Editing an antibody Fv against a yeast BolA-like protein

The target is a BolA-like protein from the yeast family Saccharomycetaceae, or possibly one domain of it.

Target sequence: MPSEQSIEQKIKSELPQVYNVIVTDISAGCGQSFDVVVVSNEFESKNKLQRSRLINKILKEDIAQIHAFSCKCYTEAEWSKIVI

The binder is an antibody Fv with a heavy chain (HC) and a light chain (LC).

Starting design: VH: EVQLVQSGAEVKKPGESLKISCKGSGYTFTDDLIGWVRQMPGKGLEWMGDIYPEFNDKTYSEKFKVQVTISADKSISTAYLQWSSLKASDTAMYYCARFDIDDGKNPTSAYDYWGQGTLVTVSS VL: DIVMTQTPLSLSVTPGQPASISCRSSQSLQLSKGINLLHWYLQKPGQSPQLLIYKASNRFSGVPDRFSGSGSGTDFTLKISRVEAEDVGVYYCSQTVDLPITFGQGTKVEIK

Predicted structure:
């Protein structure tokens, strides 16, 4: 079963230059539903569809085992505008 | 050569179901997205949604999210657009198009090849 | 939603003369690396749309060099250096920066 830690580690392993990964189990710890935020400049040349494809590729096996999954993908520049 | 071949024109009555198809050839079907675009008579182009067939990953326009279902069967390189209950206002031309999403050398990041269109006419 | 506004909506051109179509977006179409995800399509009468220009200025395969695109950010232009009879149809700009993917209203080009 996927966990916050296992999802985070898989993303960091596949995107070693990632700035930040935030994984939240929204199923009260049941491992059934996750919200993910990925911050990486890998996304600088990618639109929303291309970003989603990249993450879904990395997490293919994890997504197949869970009920719900969402990911928000930002560049560092985009992220800085949200956090401020 | 890349080709998208759509199923033929349909004449339907309100309340009937319909599933139209788009078969891709000349490329690796699972490498790119298939998008659906509506063109109402005499009107412009409206994006309805996309599917990434490799993962069955769908993205819908909010306008169309509850009106249609997008699906694909990657074993036969075919995408589908489906209505459970047609309305007269669904009368339009429907195009499928390939979104070049492959991270190969210089992808267009656009709908580069289009199907010939499927005319759907819904009338009493 | 990113609104795409084309001008003019209709254009009547003498054969062999140049034509120019403007597309303006409500938000920047420029990715952080300077790539503009603005594309131009032609829909000839009775046909499906065909890609002409992608990423603002790149001609798609098989597109004659009389077609050129320029611009960045929110202002883009498609130019046809010498209009031919086969160029008649409706031209659309489109952005793929953000969802929903959106198109301009179209510019109908006719030969006078």
């Amino acid at each position: 079963m996927p966990s916050e830690q296992s999802i985070e580690q898989k993303i960091k392993s596949e995107l070693p230059q990632v700035y930040n990964v935030i994984v939240t189990d929204i199923s009260a710890g049941c491992g059934q539903s996750f919200d993910v935020v990925v911050v990486s400049n890998e996304f600088e040349s990618k639109n929303k569809l291309q970003r989603s494809r990249l993450i879904n590729k990395i997490l293919k096996e994890d997504i197949a085992q869970i009920h719900a999954f969402s990911c928000k993908c930002y560049t560092e520049a985009e992220w800085s505008k949200i956090v401020i | 050569e890349v080709q998208l071949v759509q199923s033929g024109a349909e004449v339907k009555k309100p309340g009937e179901s319909l599933k139209i198809s788009c078969k891709g050839s000349g490329y690796t079907f699972t490498d790119d997205l298939i998008g659906w675009v509506r063109q109402m008579p005499g009107k412009g182009l409206e994006w309805m949604g996309d599917i990434y067939p490799e993962f069955n990953d769908k993205t819908y326009s909010e306008k169309f999210k509850v009106q249609v279902t997008i699906s694909a069967d990657k074993s036969i390189s075919t995408a589908y657009l489906q209505w459970s209950s047609l309305k007269a206002s669904d009368t339009a031309m429907y195009y499928c198009a390939r979104f070049d999403i492959d991270d190969g050398k210089n992808p267009t990041s656009a709908y580069d090849y289009w199907g010939q269109g499927t005319l759907v006419t819904v009338s009493s | 939603d990113i609104v795409m506004t084309q001008t003019p909506l209709s254009l009547s051109v003498t054969p062999g003369q140049p034509a120019s179509i403007s597309c303006r977006s409500s938000q920047s179409l420029q990715l952080s690396k300077g790539i503009n995800l603005l594309h131009w399509y032609l829909q000839k009468p009775g046909q499906s749309p065909q890609l002409l220009i992608y990423k603002a200025s790149n001609r798609f395969s098989g597109v004659p060099d009389r077609f050129s695109g320029s611009g960045s950010g929110t202002d883009f232009t498609l130019k046809i250096s010498r209009v031919e009879a086969e160029d008649v149809g409706v031209y659309y700009c489109s952005q793929t920066v953000d969802l929903p993917i959106t198109f301009g209203q179209g510019t109908k080009v006719e030969i006078k």

The site on the target runs from Glu44 through a short loop, Ser45 to Asn47, into a helical stretch beginning at Lys48. There the hydrophobic Leu49 lies among polar and positively charged residues, including Gln50, Arg53, Asn56, Lys57 and Lys60. Binder residues always carry HC or LC, and all others belong to the target. Numbering is sequential along each chain rather than by an antibody scheme. All structures and binding changes here are computational predictions, not experimental observations.

1. The starting design is the current lead, and the first edit is HC Ser109 to Leu in CDR-H3, where the serine hydrogen-bonds to Gln50. The variant outperforms the start in silico and becomes the current lead. Leucine gives up the hydrogen bond and rests against Gln50, suggesting that covering this glutamine is worth more than the polar link. CDR-L1 also shifts, gaining contact with Asn47 and losing some with Glu44 and Ser45.

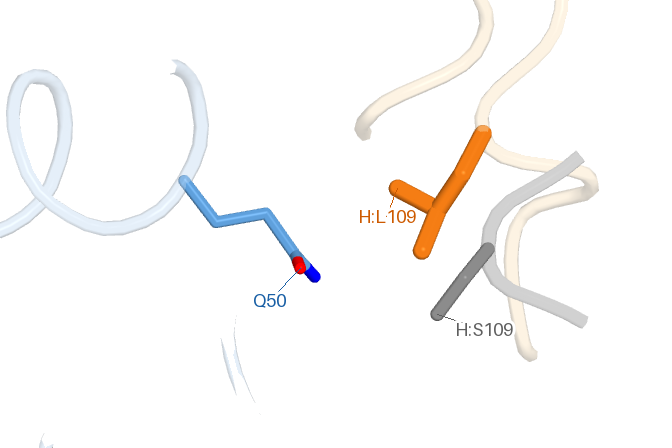
HC Ser109 to Leu beside Gln50, with the old side chain gray, the new one orange and the target's residues blue. In every panel, a dashed line is a polar contact in that particular model; some don't hold up in repeat predictions, and the text doesn't count them.

2. HC Ile101 to Gln changes a CDR-H3 residue lying against Leu49, Gln50 and Arg53. The edit is predicted to be very harmful and is dropped. The variant has no reliable pose, but an amide is probably a poor match for Leu49 and the hydrocarbon parts of its neighbours.

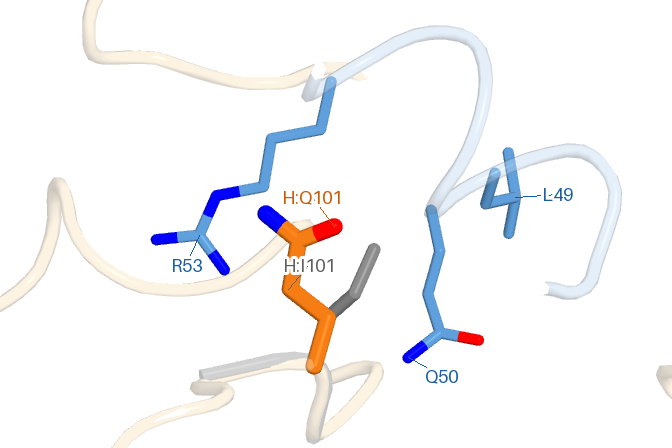
HC Ile101 to Gln, overlaid on the earlier pose, with target Leu49, Gln50 and Arg53.

3. This variant pairs HC Asp103 to Asn with LC Leu31 to Ala. The aspartate only grazes Gln50 and Arg53, while the leucine, in CDR-L1, covers Ser45, Lys46 and Asn47. The pair is far inferior by the score, and the current lead stands. The new contacts are uncertain. Lost packing on the loop is a plausible cause, though removing a negative charge near Arg53 may also matter.

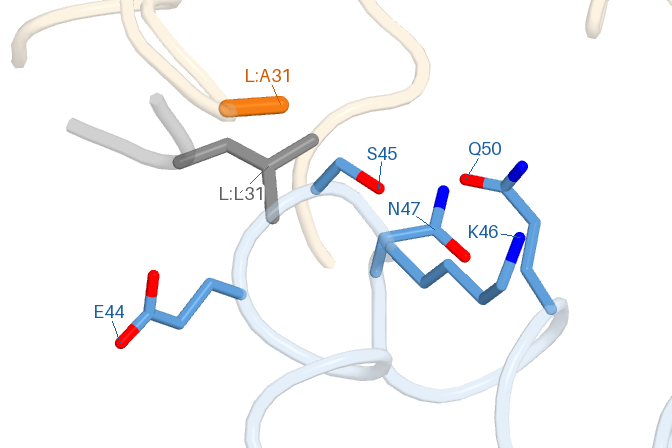
LC Leu31 to Ala with target Glu44, Ser45, Lys46, Asn47 and Gln50.

4. LC Leu31 to His alters the same contact with Ser45, Lys46 and Asn47, this time alone. It is expected to hurt badly and is not kept. No dependable complex emerges, but the result suggests that the loop suits an aliphatic side chain better than a flat, polar ring.

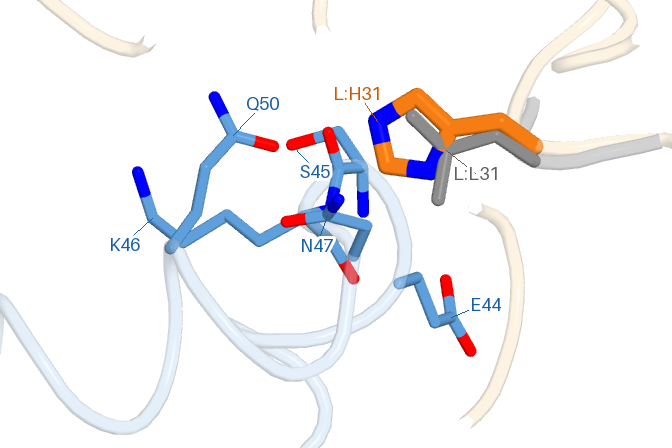
LC Leu31 to His, overlaid on the earlier pose, with target Glu44 through Asn47 and Gln50.

5. HC Asp50 to Phe comes with HC Leu109 to Pro. The aspartate has only marginal contact with Leu49, and the leucine sits against Gln50. The variant underperforms in silico and is set aside. Its placement is unclear: proline may distort CDR-H3, or phenylalanine may crowd its surroundings, and the two effects cannot be separated.

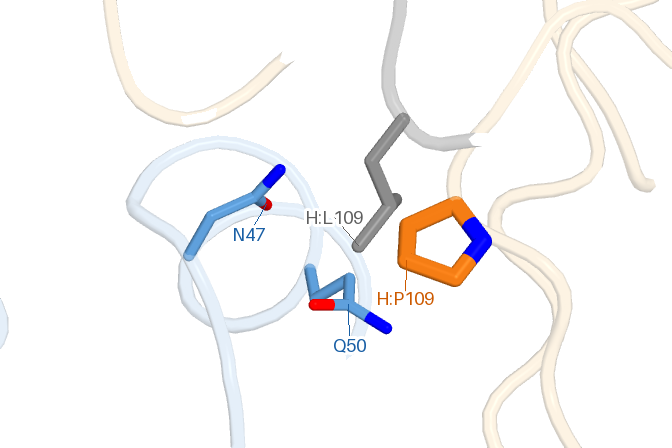
HC Leu109 to Pro with target Asn47 and Gln50.

6. LC Thr96 to Tyr enlarges a CDR-L3 residue whose backbone hydrogen-bonds to Asn47. The edit is predicted to be strongly harmful and is discarded. There is no trustworthy pose to inspect. A backbone bond still depends on the room its side chain needs, so the large ring may push this loop out of position.

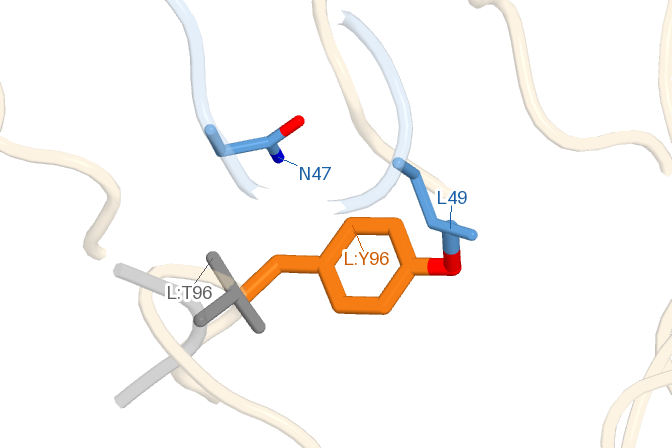
LC Thr96 to Tyr with target Asn47 and Leu49.

7. HC Leu33 to Tyr changes a CDR-H1 residue that touches Leu49. The variant is superior by the score and becomes the current lead. Tyrosine keeps that contact, hydrogen-bonds to the Leu49 backbone and reaches Arg53, so it probably helps by combining packing with a polar anchor. Arg53 also gains a salt bridge with HC Asp103 and contact with HC Phe55, while losing hydrogen bonds to HC Asp31 and HC Tyr52.

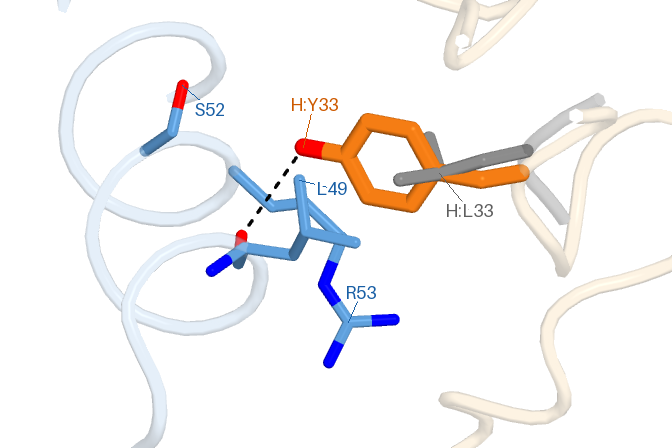
HC Leu33 to Tyr with target Leu49, Ser52 and Arg53.

8. HC Phe99 to Ser is combined with LC Ser32 to Phe. The old residues contact Leu49 and Ser45, respectively. This variant underperforms by a wide margin in silico, and neither edit is kept. With its pose unresolved, the cause could be lost hydrophobic cover on Leu49, excess bulk beside the target loop, or both.

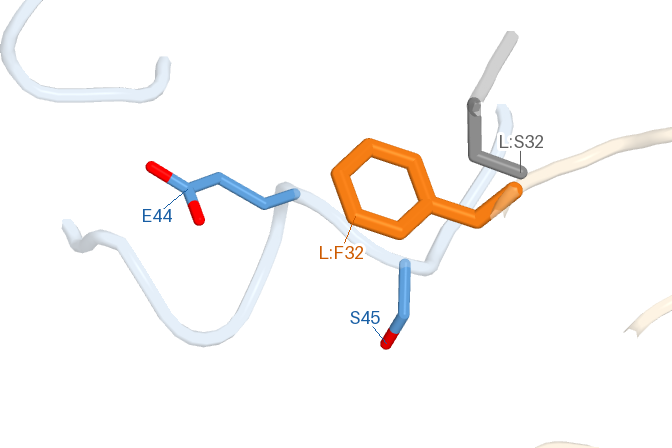
LC Ser32 to Phe with target Glu44 and Ser45.

9. HC Phe55 to Tyr adds a hydroxyl to a CDR-H2 ring lying across Arg53, Asn56, Lys57 and Lys60. The edit is predicted to be harmless but brings no clear gain, so phenylalanine stays. Tyrosine touches the same residues, which suggests that the ring does the work.

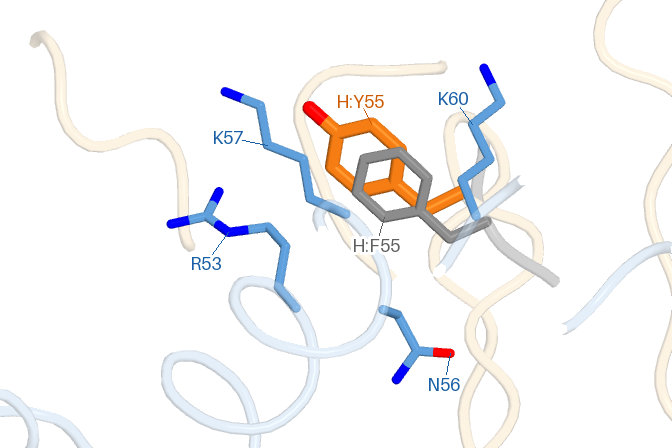
HC Phe55 to Tyr with target Arg53, Asn56, Lys57 and Lys60.

10. HC Ile101 to Tyr replaces a residue that nestles against Leu49, Gln50 and Arg53 and now also hydrogen-bonds to Arg53 through its backbone. The variant is far inferior by the score and is dropped. It cannot be placed with confidence. Since glutamine also fares poorly here, the position seems to need a side chain that is both compact and nonpolar.

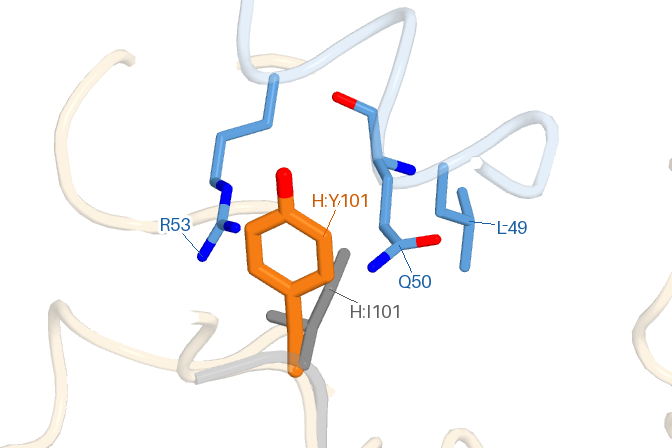
HC Ile101 to Tyr, overlaid on the earlier pose, with target Leu49, Gln50 and Arg53.

11. HC Tyr52 to Glu accompanies LC Leu31 to Tyr. The old tyrosine leans on Arg53, and the leucine on Ser45, Lys46 and Asn47. Together the edits are expected to hurt severely, and the current lead is unchanged. No reliable contacts are available. The earlier histidine result makes the LC edit a suspect, without clearing the glutamate.

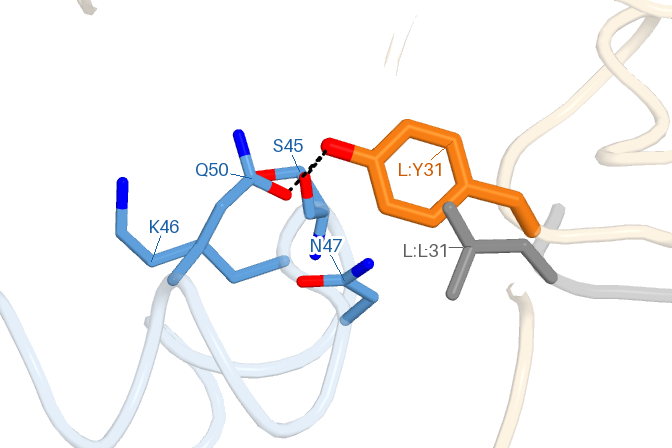
LC Leu31 to Tyr with target Ser45, Lys46, Asn47 and Gln50.

12. LC Ser32 to Gly removes a small side chain that touches Ser45. The variant is about level by the score, and serine is retained. Glycine forms a backbone-to-backbone hydrogen bond with Glu44, while CDR-H2 loses some packing on Leu49, Arg53 and Asn56. These changes may roughly cancel.

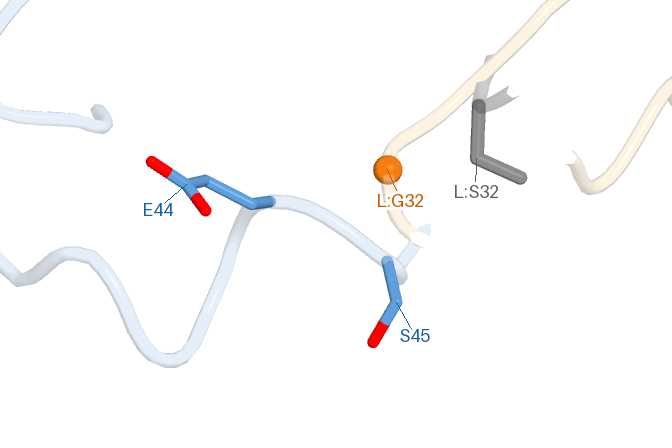
LC Ser32 to Gly with target Glu44 and Ser45.

13. HC Leu109 to Phe puts an aromatic ring where leucine meets Gln50. The variant greatly underperforms in silico and is set aside. Although its pose is uncertain, the series suggests that shape matters as well as hydrophobicity: leucine offers more packing surface than serine, while phenylalanine may be too bulky.

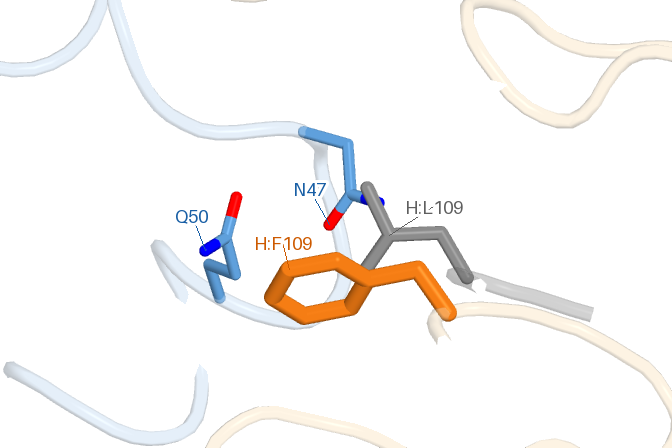
HC Leu109 to Phe with target Asn47 and Gln50.

14. HC Tyr52 to Asp and HC Asp57 to Val both fall in CDR-H2. The tyrosine rests on Arg53, and the aspartate touches and hydrogen-bonds to Ser52 and Asn56. The pair is predicted to be helpful, and this variant becomes the current lead. HC Asp52 forms a salt bridge with Arg53, while HC Val57 contacts Asn56 and Ile63. Arg53 gains hydrogen bonds to the backbones of HC Thr30 and HC Asp31, giving up its HC Asp103 salt bridge, HC Ile101 backbone bond and HC Phe55 contact. Charge pairing and nonpolar packing may both contribute, but neither edit is tested alone.

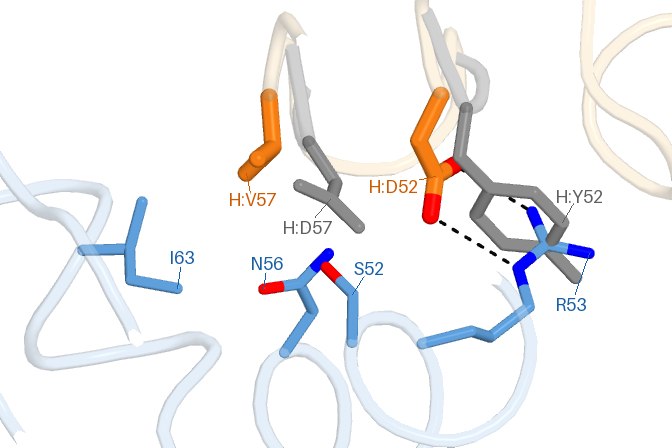
HC Tyr52 to Asp and HC Asp57 to Val with target Ser52, Arg53, Asn56 and Ile63.

15. HC Val57 to Asn makes the residue facing Asn56 and Ile63 polar. The variant is inferior by the score, so valine stays. Asparagine still touches Asn56 and adds a hydrogen bond to Ser52, but loses Ile63. The new bond apparently does not repay the lost hydrophobic contact.

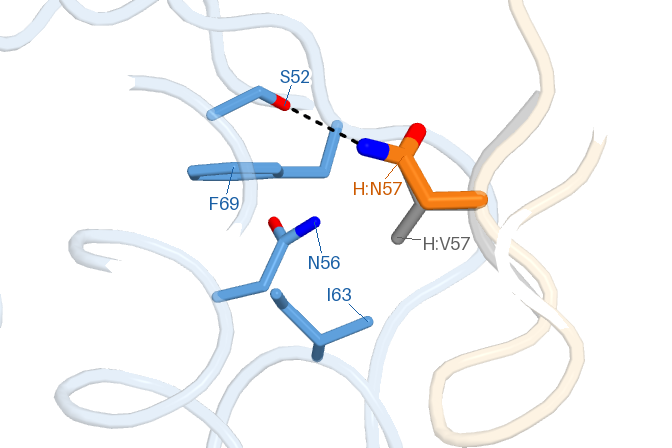
HC Val57 to Asn with target Ser52, Asn56, Ile63 and Phe69.

16. HC Phe55 to Gln replaces the ring that now spans Asn56, Lys57 and Lys60. The edit is expected to hurt and is not carried forward. Glutamine touches Asn56 and hydrogen-bonds to its backbone, but leaves both lysines. Among other shifts, the HC Asp52 salt bridge and the HC Tyr33 hydrogen bond disappear. Given that tyrosine is tolerated, a ring probably suits the long lysine side chains and steadies neighbouring contacts.

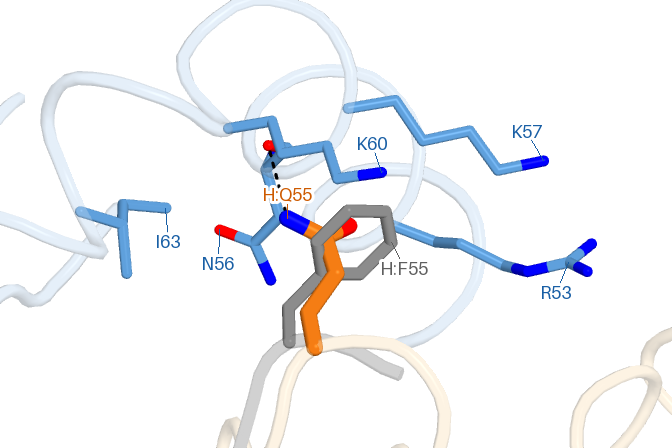
HC Phe55 to Gln with target Arg53, Asn56, Lys57, Lys60 and Ile63.

17. HC Asp31 to His changes a CDR-H1 residue whose backbone hydrogen-bonds to Arg53. The edit is predicted to be harmless, with no clear benefit, and the current lead remains. Histidine makes the same backbone bond, which likely explains why the swap matters little.

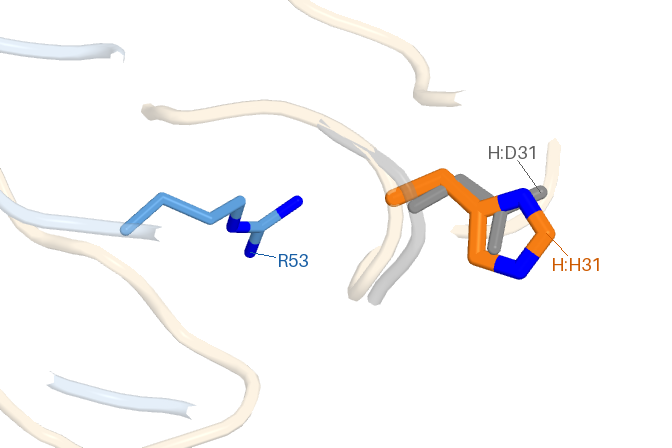
HC Asp31 to His with target Arg53.

The best design overall is variant 14, carrying HC Leu33 to Tyr, HC Tyr52 to Asp, HC Asp57 to Val and HC Ser109 to Leu. It far outperforms the start in silico, and its interface is predicted with moderate confidence.

Final design: VH: EVQLVQSGAEVKKPGESLKISCKGSGYTFTDDYIGWVRQMPGKGLEWMGDIDPEFNVKTYSEKFKVQVTISADKSISTAYLQWSSLKASDTAMYYCARFDIDDGKNPTLAYDYWGQGTLVTVSS VL: DIVMTQTPLSLSVTPGQPASISCRSSQSLQLSKGINLLHWYLQKPGQSPQLLIYKASNRFSGVPDRFSGSGSGTDFTLKISRVEAEDVGVYYCSQTVDLPITFGQGTKVEIK

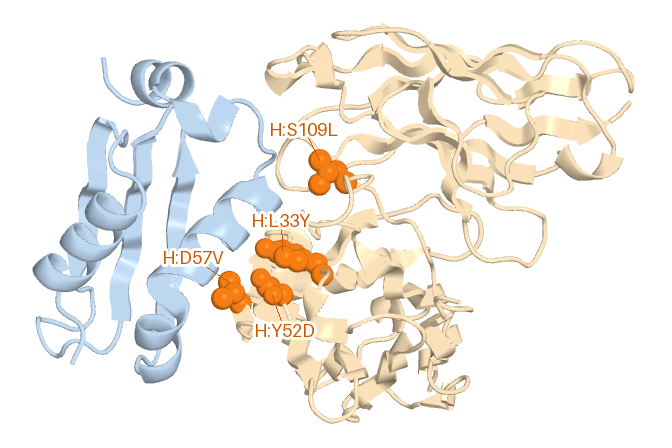
The whole final complex, with the target pale blue, the binder pale orange and the side chains that differ from the start as orange spheres.

Against this target, the predictions favor close packing around Leu49 and Gln50. That means tyrosine at HC 33, which also bonds to the target backbone, and medium-sized aliphatic side chains at HC 101 and HC 109, with HC Phe99 alongside. Further along the helix, they favor an aromatic ring at HC 55 against Lys57 and Lys60. They also favor, as a pair, aspartate at HC 52 facing Arg53 and a small hydrophobic residue at HC 57 reaching Ile63.

On the light chain, the preferred design keeps LC Leu31 on the target loop, a small residue at LC 32 and LC Thr96 beside Asn47. LC Asp98 pairs with Lys48, though no variant tests it. The predictions argue against large rings at HC 101, HC 109 and LC 96, histidine at LC 31, and amides in place of the packing residues at HC 55, HC 57 and HC 101, even where the amide brings a new hydrogen bond.